Interviewer: The target is a DUF3168 domain-containing protein from Vibrio: MIEILLANKLNDITTNNYPIKLPEKAIKPALVYTVINKNKHKHLDKSKHYTLTFQVNVFADSYKQAKLLQEQVEDAFDERDAVETINKQEYTLQSYVVNVVDLFSLNTNQIAIDIQVEYMIG

The starting minibinder is: NPPPEYSEEEEDLIARMYLEYARHDPAYDKPGEKLEVVKMVMKMLLSYSDADIDFILTNMAKYDPEFAQLLREEWARLRQ

The two are predicted to dock like this:
């Protein structure tokens, strides 16, 4: 699953990361990730090309913690290339940060980071 | 019991993701080392509510009943 590949990059930042939503008992700072808009490209050469949006939400106890995690996520994904193998299948992927939204309020230190991922299988 | 925070489809996805995470660890296929993978996965699952843990493990049993049972045993051990 491409989700595992992307989640493994988050493990290098913090193992306190979760799919979909922040669990009830999770401590902060934490990352929450979702894969959205997975699209298969129609290509003349039968190549398996996909694009998706990998959304990472930073949840932190302070503005400073949130911004530090944002920087680490951006460093991991912005203008990055990788070649990885899952179940004897080679994935070639490129990722870049396309949008960042600060969702700060009185009780919320949240940053939503949208990452465009393009990948090929094979 | 309060209702789980995740939908049935979300619980299934979470279960599949943690199972895939476990299966990519080389220790998963080594009988003497598999318990360390079980402990690692259970530690990650402890951030979820008890209701969500129960549903995640129930969904995981659809795909790997043995691994789900090992996790339930580890979860029970941690609660003693």
């Amino acid at each position: 699953m491409i989700e595992i590949l992307l989640a493994n990059k988050l493990n290098d930042i913090t193992t306190n990361n979760y799919p979909i939503k922040l669990p009830e008992k999770a401590i902060k700072p934490a990352l929450v990730y979702t894969v959205i808009n997975k699209n298969k490209h129609k290509h003349l050469d039968k190549s398996k090309h996909y694009t998706l949006t990998f959304q990472v939400n930073v949840f932190a106890d302070s503005y400073k913690q949130a911004k530090l995690l944002q920087e680490q996520v951006e460093d991991a994904f912005d203008e990055r290339d990788a070649v990885e193998t899952i179940n004897k299948q080679e994935y070639t992927l490129q990722s870049y940060v396309v949008n960042v939204v600060d969702l700060f309020s009185l009780n919320t230190n949240q940053i939503a980071i949208d990452i465009q991922v393009e990948y090929m299988i094979g | 019991n309060p209702p789980p925070e995740y939908s049935e489809e979300e619980e299934d996805l979470i279960a599949r993701m943690y199972l895939e995470y476990a299966r990519h660890d080389p220790a998963y296929d080594k009988p003497g080392e598999k318990l360390e993978v079980v402990k690692m996965v259970m530690k990650m699952l402890l951030s979820y509510s008890d209701a969500d843990i129960d549903f995640i493990l129930t969904n995981m049993a659809k795909y790997d009943p043995e691994f789900a049972q090992l996790l339930r045993e580890e979860w029970a051990r941690l609660r003693q």

Designer: All structures and binding effects discussed here are computed, not measured.

Interviewer: What happens with E5N/D50N?

Designer: Binder E5 has a backbone hydrogen bond to target K21 and sits near target E24, while binder D50 forms a salt bridge with target K25. The pair is predicted to boost binding and gives us the parent sequence for the next round. N5 keeps the backbone bond, and N50 loses the bridge. Relieving repulsion from E24 may outweigh that loss, though neither replacement is tested alone.

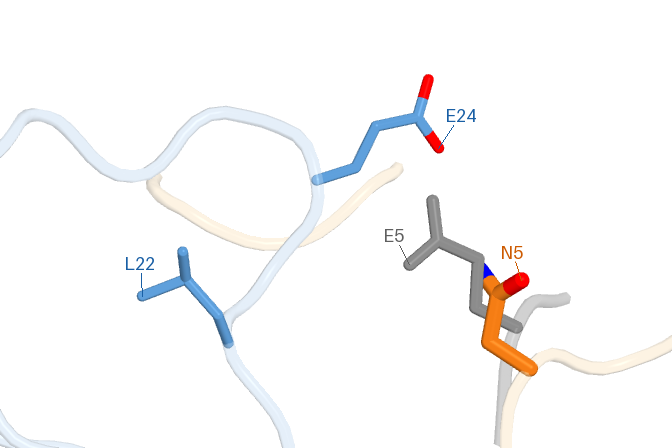
Binder E5N beside target L22 and E24, with the old side chain gray, the new one orange and target residues blue. Here and below, any dashes link polar atoms that lie close in one sampled model; only those that persist from model to model count as bonds in the text.

Interviewer: What about M44K, in helix 2?

Designer: M44 only grazes target Y18. Predicted affinity increases, and K44 is carried forward. Lysine rests against that tyrosine and hydrogen bonds to target N17 and the backbones of T15 and N17. Its long stem and charged tip probably suit a ring flanked by polar groups.

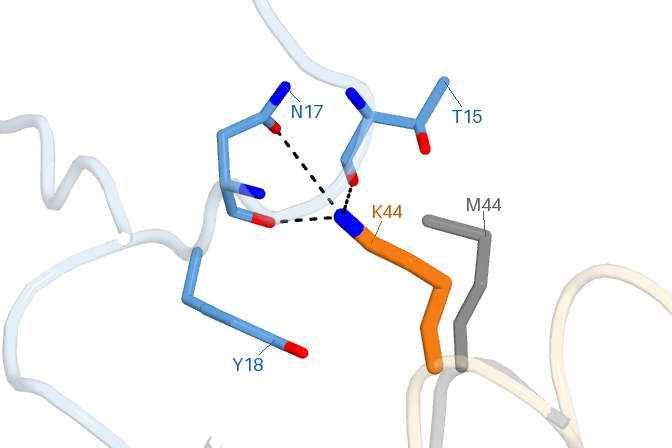
Binder M44K with target T15, N17 and Y18.

Interviewer: And M17I, in helix 1?

Designer: M17 lies against target E3 and Y33. The replacement is predicted to stabilize the complex and joins the parent sequence. Isoleucine contacts target M1, E3, I4 and P19, suggesting that a compact, branched side chain fits this largely nonpolar patch.

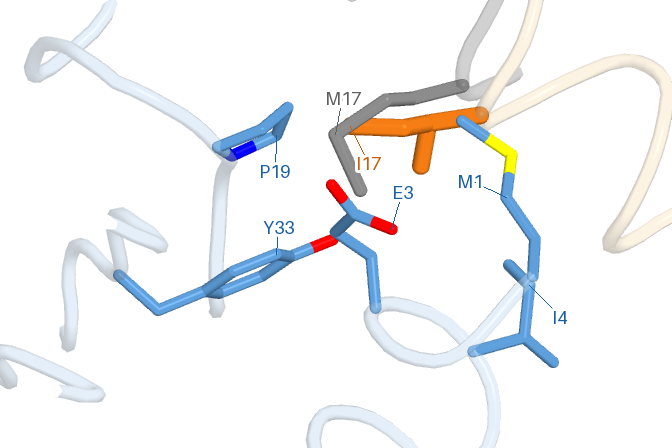
Binder M17I with target M1, E3, I4, P19 and Y33.

Interviewer: What does S49N do?

Designer: S49, in a binder loop, brushes target E24 and K25. The change is predicted to be neutral, so serine stays. Asparagine gains a hydrogen bond to E24, which may merely repay the cost of giving up bonds to water.

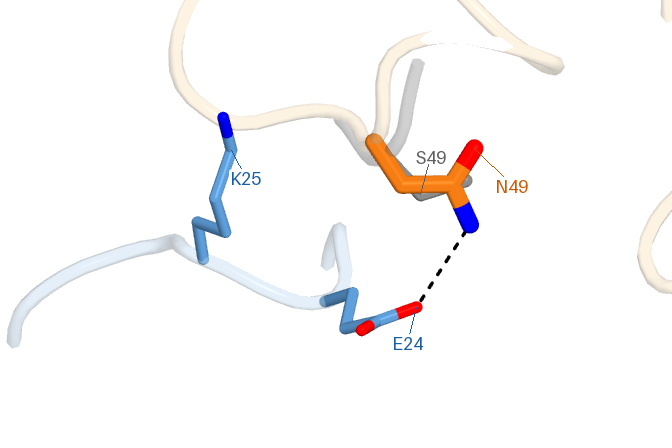
Binder S49N with target E24 and K25.

Interviewer: How does Y18W on the binder fare?

Designer: This helix 1 tyrosine sits against target P19. Tryptophan is predicted to diminish binding and is dropped. It touches target Y18 as well as P19, but binder K44 loses its contact with target Y18 and its bond to the N17 backbone. The larger ring may crowd the lysine.

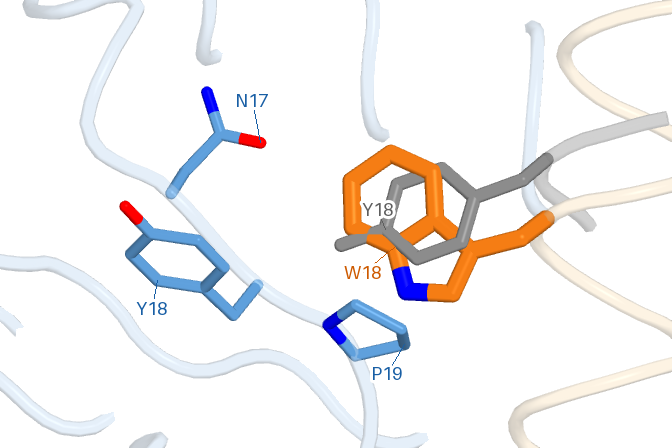
Binder Y18W with target N17, Y18 and P19.

Interviewer: And Y18I/N50H?

Designer: Binder Y18 has its contact with target P19, while N50 in helix 3 hardly reaches target K25. Predicted affinity decreases, so the parent sequence stands. I18 finds no lasting contact, H50 remains peripheral, and binder N5 loses its backbone bond to target K21. Isoleucine may be too short, although its effect is not isolated.

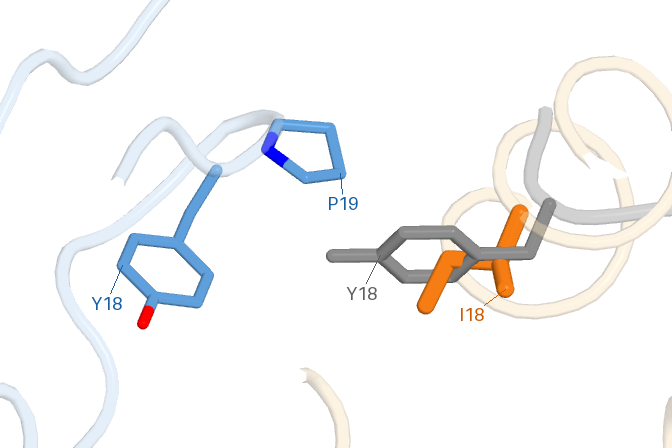
Binder Y18I with target Y18 and P19.

Interviewer: What comes of R16K/H24R?

Designer: In helix 1, R16 touches target M1 and H24 touches target I86. Predicted affinity is essentially unchanged, and neither replacement is kept. Both new side chains preserve those contacts, which suggests some tolerance at these positions.

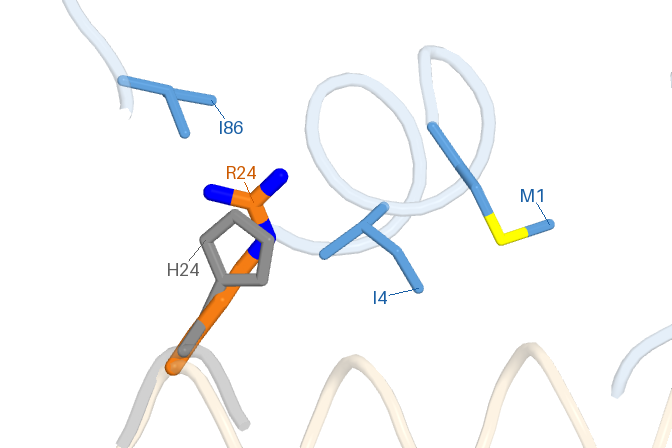
Binder H24R with target M1, I4 and I86.

Interviewer: How about S47T/Y48S?

Designer: S47, at the end of helix 2, nestles among target Y18, P23 and A26, hydrogen bonding to Y18 and, backbone to backbone, to K25. Binder Y48 leans on target Y18 and P23. The pair is predicted to be strongly deleterious and is set aside. T47 loses the Y18 bond and A26 contact, and S48 scarcely reaches the target. Removing a ring and adding bulk in a snug spot could both contribute.

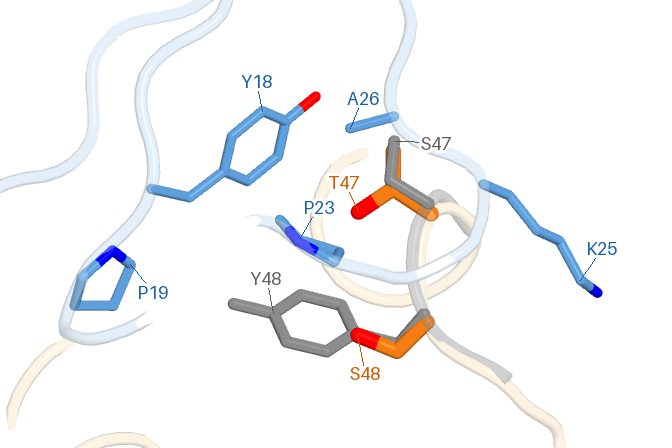
Binder S47T/Y48S with target Y18, P19, P23, K25 and A26.

Interviewer: What happens in the round with E10Y/K44T?

Designer: E10, in helix 1, touches target I20 and forms a salt bridge with target K21. Binder K44 engages target T15, N17 and Y18. Predicted affinity decreases sharply, so both stay as they were. Y10 retains only the I20 contact, and T44 loses the lysine's hydrogen bonds. Binder E11 picks up a bridge to K21, apparently too little to offset the losses.

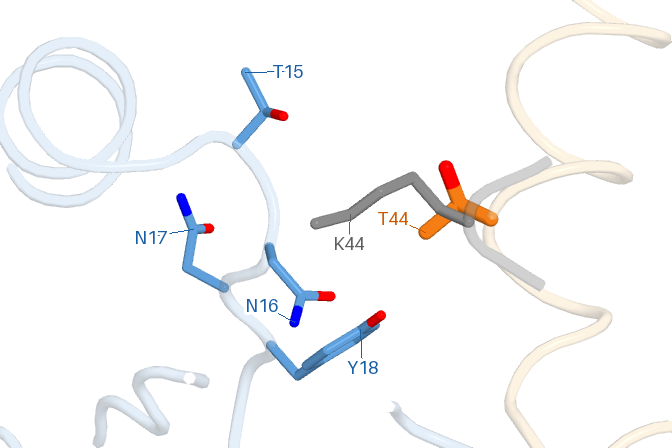
Binder K44T with target T15, N16, N17 and Y18.

Interviewer: And R16K/S47D?

Designer: R16 meets target M1, and S47 meets target Y18, P23, K25 and A26. The combination is predicted to destabilize the complex and is not adopted. D47 keeps the hydrogen bonds but loses A26, while K16 lets go of M1. Since R16K was tolerated in another pairing, the likelier cause is aspartate's size or charge.

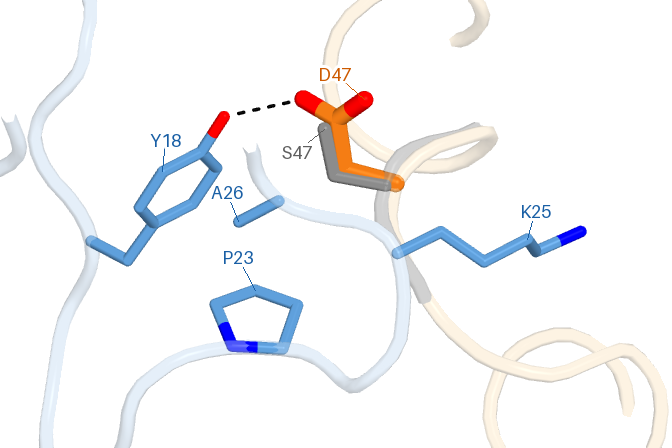
Binder S47D with target Y18, P23, K25 and A26.

Interviewer: What about binder Y18R?

Designer: The tyrosine again starts against target P19. Arginine is predicted to diminish binding greatly, so tyrosine remains. The variant has no reliably modelled binding arrangement, leaving no contacts to interpret. A flexible, charged chain may be a poor substitute for a ring against proline.

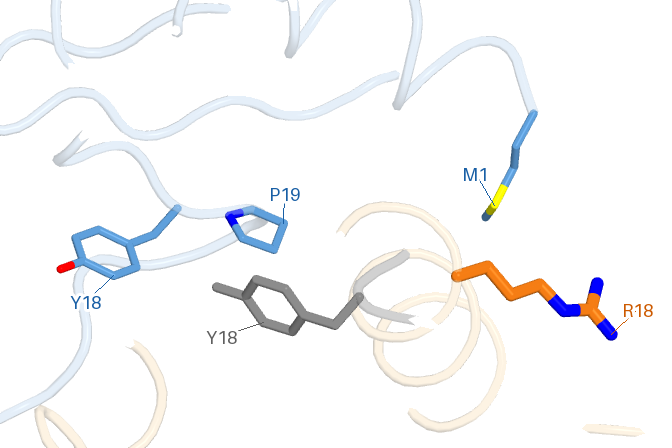
Binder Y18R laid onto the parent sequence's pose, with target M1, Y18 and P19.

Interviewer: How does I17W/K44S turn out?

Designer: I17 contacts target M1, E3, I4 and P19, and K44 bonds to the target backbone at T15 and N17. These replacements are predicted to destabilize the complex severely and are discarded. W17 reaches target A7 and hydrogen bonds to target Y33, but S44 loses the backbone bonds. Binder E10 and I14 also slip off target I20 and P19, respectively. Tryptophan may displace helix 1 while serine removes an anchor.

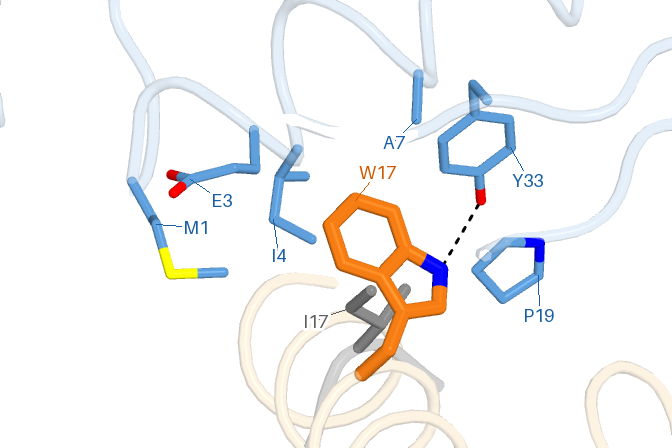
Binder I17W with target M1, E3, I4, A7, P19 and Y33.

Interviewer: What does R16I/S47E do?

Designer: R16 rests on target M1, and S47 hydrogen bonds to target Y18. The pair is predicted to be deleterious, leaving the parent sequence unchanged. I16 still touches M1, but E47 lacks that bond and binder Y48 loses contact with the same tyrosine. Glutamate plausibly disturbs this corner.

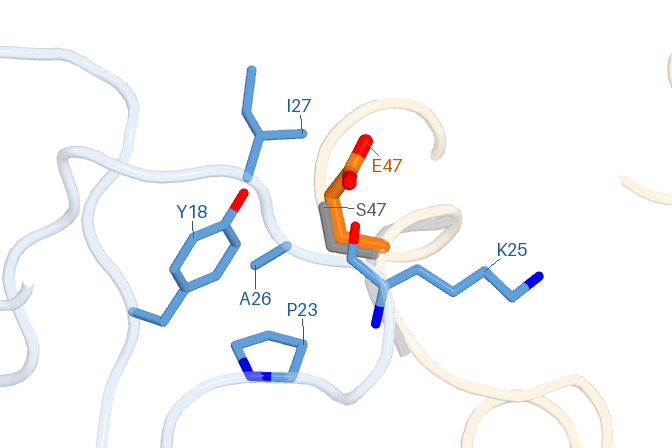
Binder S47E with target Y18, P23, K25, A26 and I27.

Interviewer: And E10Y/I14M?

Designer: E10 contacts target I20 and pairs with target K21, while I14, a helical turn away, covers target P19 and I20. Predicted affinity decreases, and neither is retained. Y10 gives up the salt bridge, and M14 trades P19 for K21. Either loss could matter, even though binder D52 now bridges to K21.

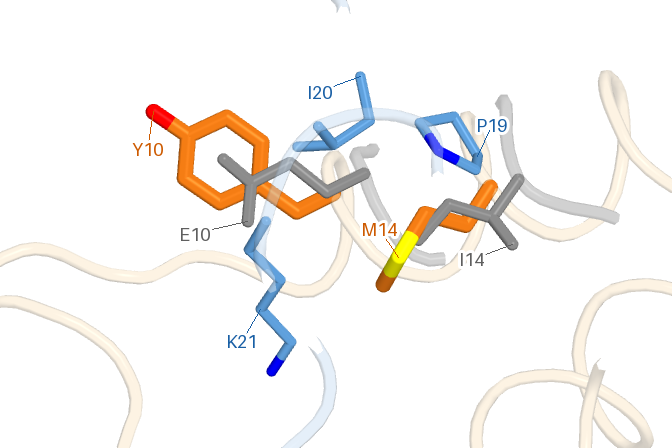
Binder E10Y/I14M with target P19, I20 and K21.

Interviewer: What about Y21M/H24N?

Designer: In helix 1, Y21 touches target I4 and hydrogen bonds to target N11, while H24 lies against target I86. This pair is predicted to be beneficial and enters the parent sequence. The I4 and I86 contacts persist, and binder N24 and E20 gain hydrogen bonds to target N87 that involve backbone atoms. The smaller side chains may let the helix settle against that loop, though their contributions cannot be separated.

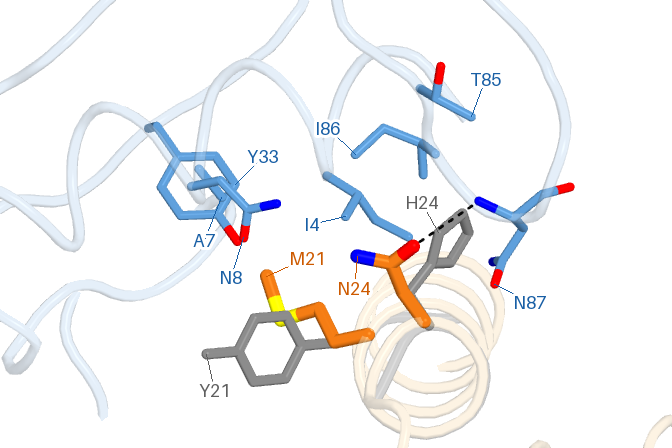
Binder Y21M/H24N with target I4, A7, N8, Y33, T85, I86 and N87.

Interviewer: How does I17M behave in this background?

Designer: I17 now touches target E3 and P19. Restoring methionine is predicted to diminish binding, so isoleucine stays. M17 exchanges E3 for target Y33, and binder R16 and E20 lose their respective links to target M1 and N87. This supports the earlier inference that the branched shape fits better.

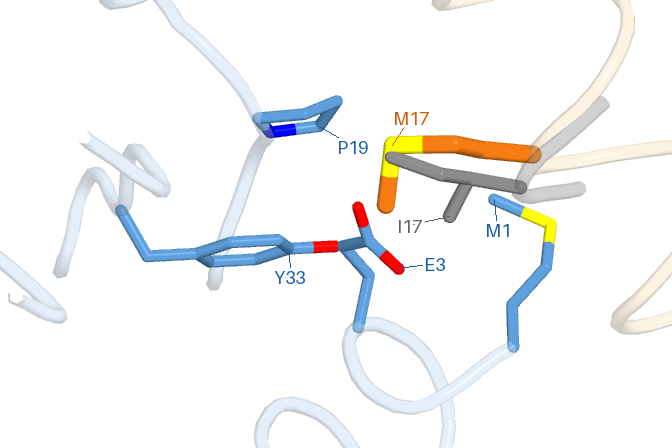
Binder I17M with target M1, E3, P19 and Y33.

Interviewer: What comes of I14V/S47A?

Designer: I14 covers target P19 and I20, and S47 has its hydrogen bond to target Y18. The pair is predicted to be neutral and is not carried forward. Both smaller residues preserve the packing. A47 loses the Y18 bond but adds a backbone bond to target A26, so small size may matter more here than the hydroxyl.

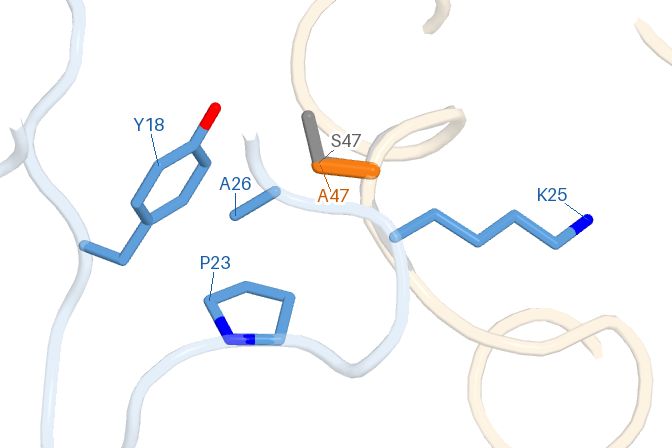
Binder S47A with target Y18, P23, K25 and A26.

Interviewer: And E11A/L13Y?

Designer: In helix 1, E11 has no persistent target contact, and L13 only skims target M1, E3 and I20. The pair is predicted to boost binding and is kept. Y13 presses against those residues and hydrogen bonds to E3, while A11 stays off the target. Binder N5 and K44 gain bonds to target E24 and N17, respectively, though binder E10 loses its salt bridge. Tyrosine's reach is a plausible explanation, but E11A may contribute.

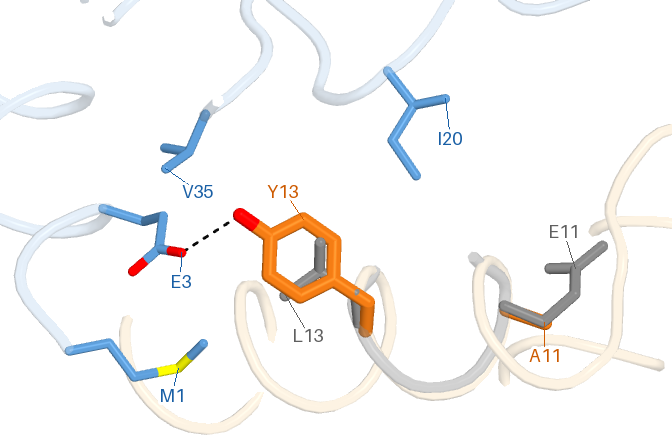
Binder E11A/L13Y with target M1, E3, I20 and V35.

Interviewer: Which design ranks highest overall?

Designer: The one carrying E5N/E11A/L13Y/M17I/Y21M/H24N/M44K/D50N. It has a confidently modelled interface, and its predicted affinity increases greatly over the start. Its sequence is: NPPPNYSEEEADYIARIYLEMARNDPAYDKPGEKLEVVKMVMKKLLSYSNADIDFILTNMAKYDPEFAQLLREEWARLRQ

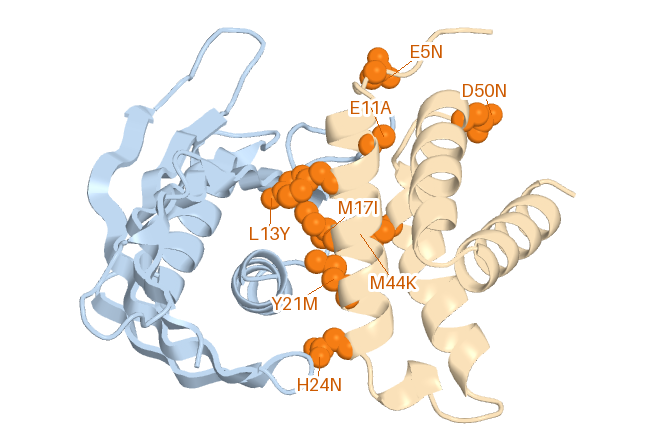
The whole final complex, with the target pale blue, the binder pale orange and side chains that differ from the start as orange spheres.

Interviewer: What does this target want from a binder?

Designer: The predictions favor a helix that covers target M1, E3, I4, P19 and I20. On the binder, that means branched nonpolar residues at 14 and 17 and tyrosine at 18, where tryptophan, isoleucine and arginine variants all fare worse. Paired replacements also support tyrosine at 13, methionine at 21 and asparagine at 24, the last beside target I86 and N87.

Around target Y18, they favor a binder lysine at 44 that reaches the target backbone, a small residue at 47 and probably an aromatic ring at 48. An uncharged residue at binder position 5 appears to suit nearby target E24. They disfavor variants with short side chains at 44, acidic ones at 47, tryptophan at 17 or tyrosine at 10, although each of those cautions rests on combined replacements.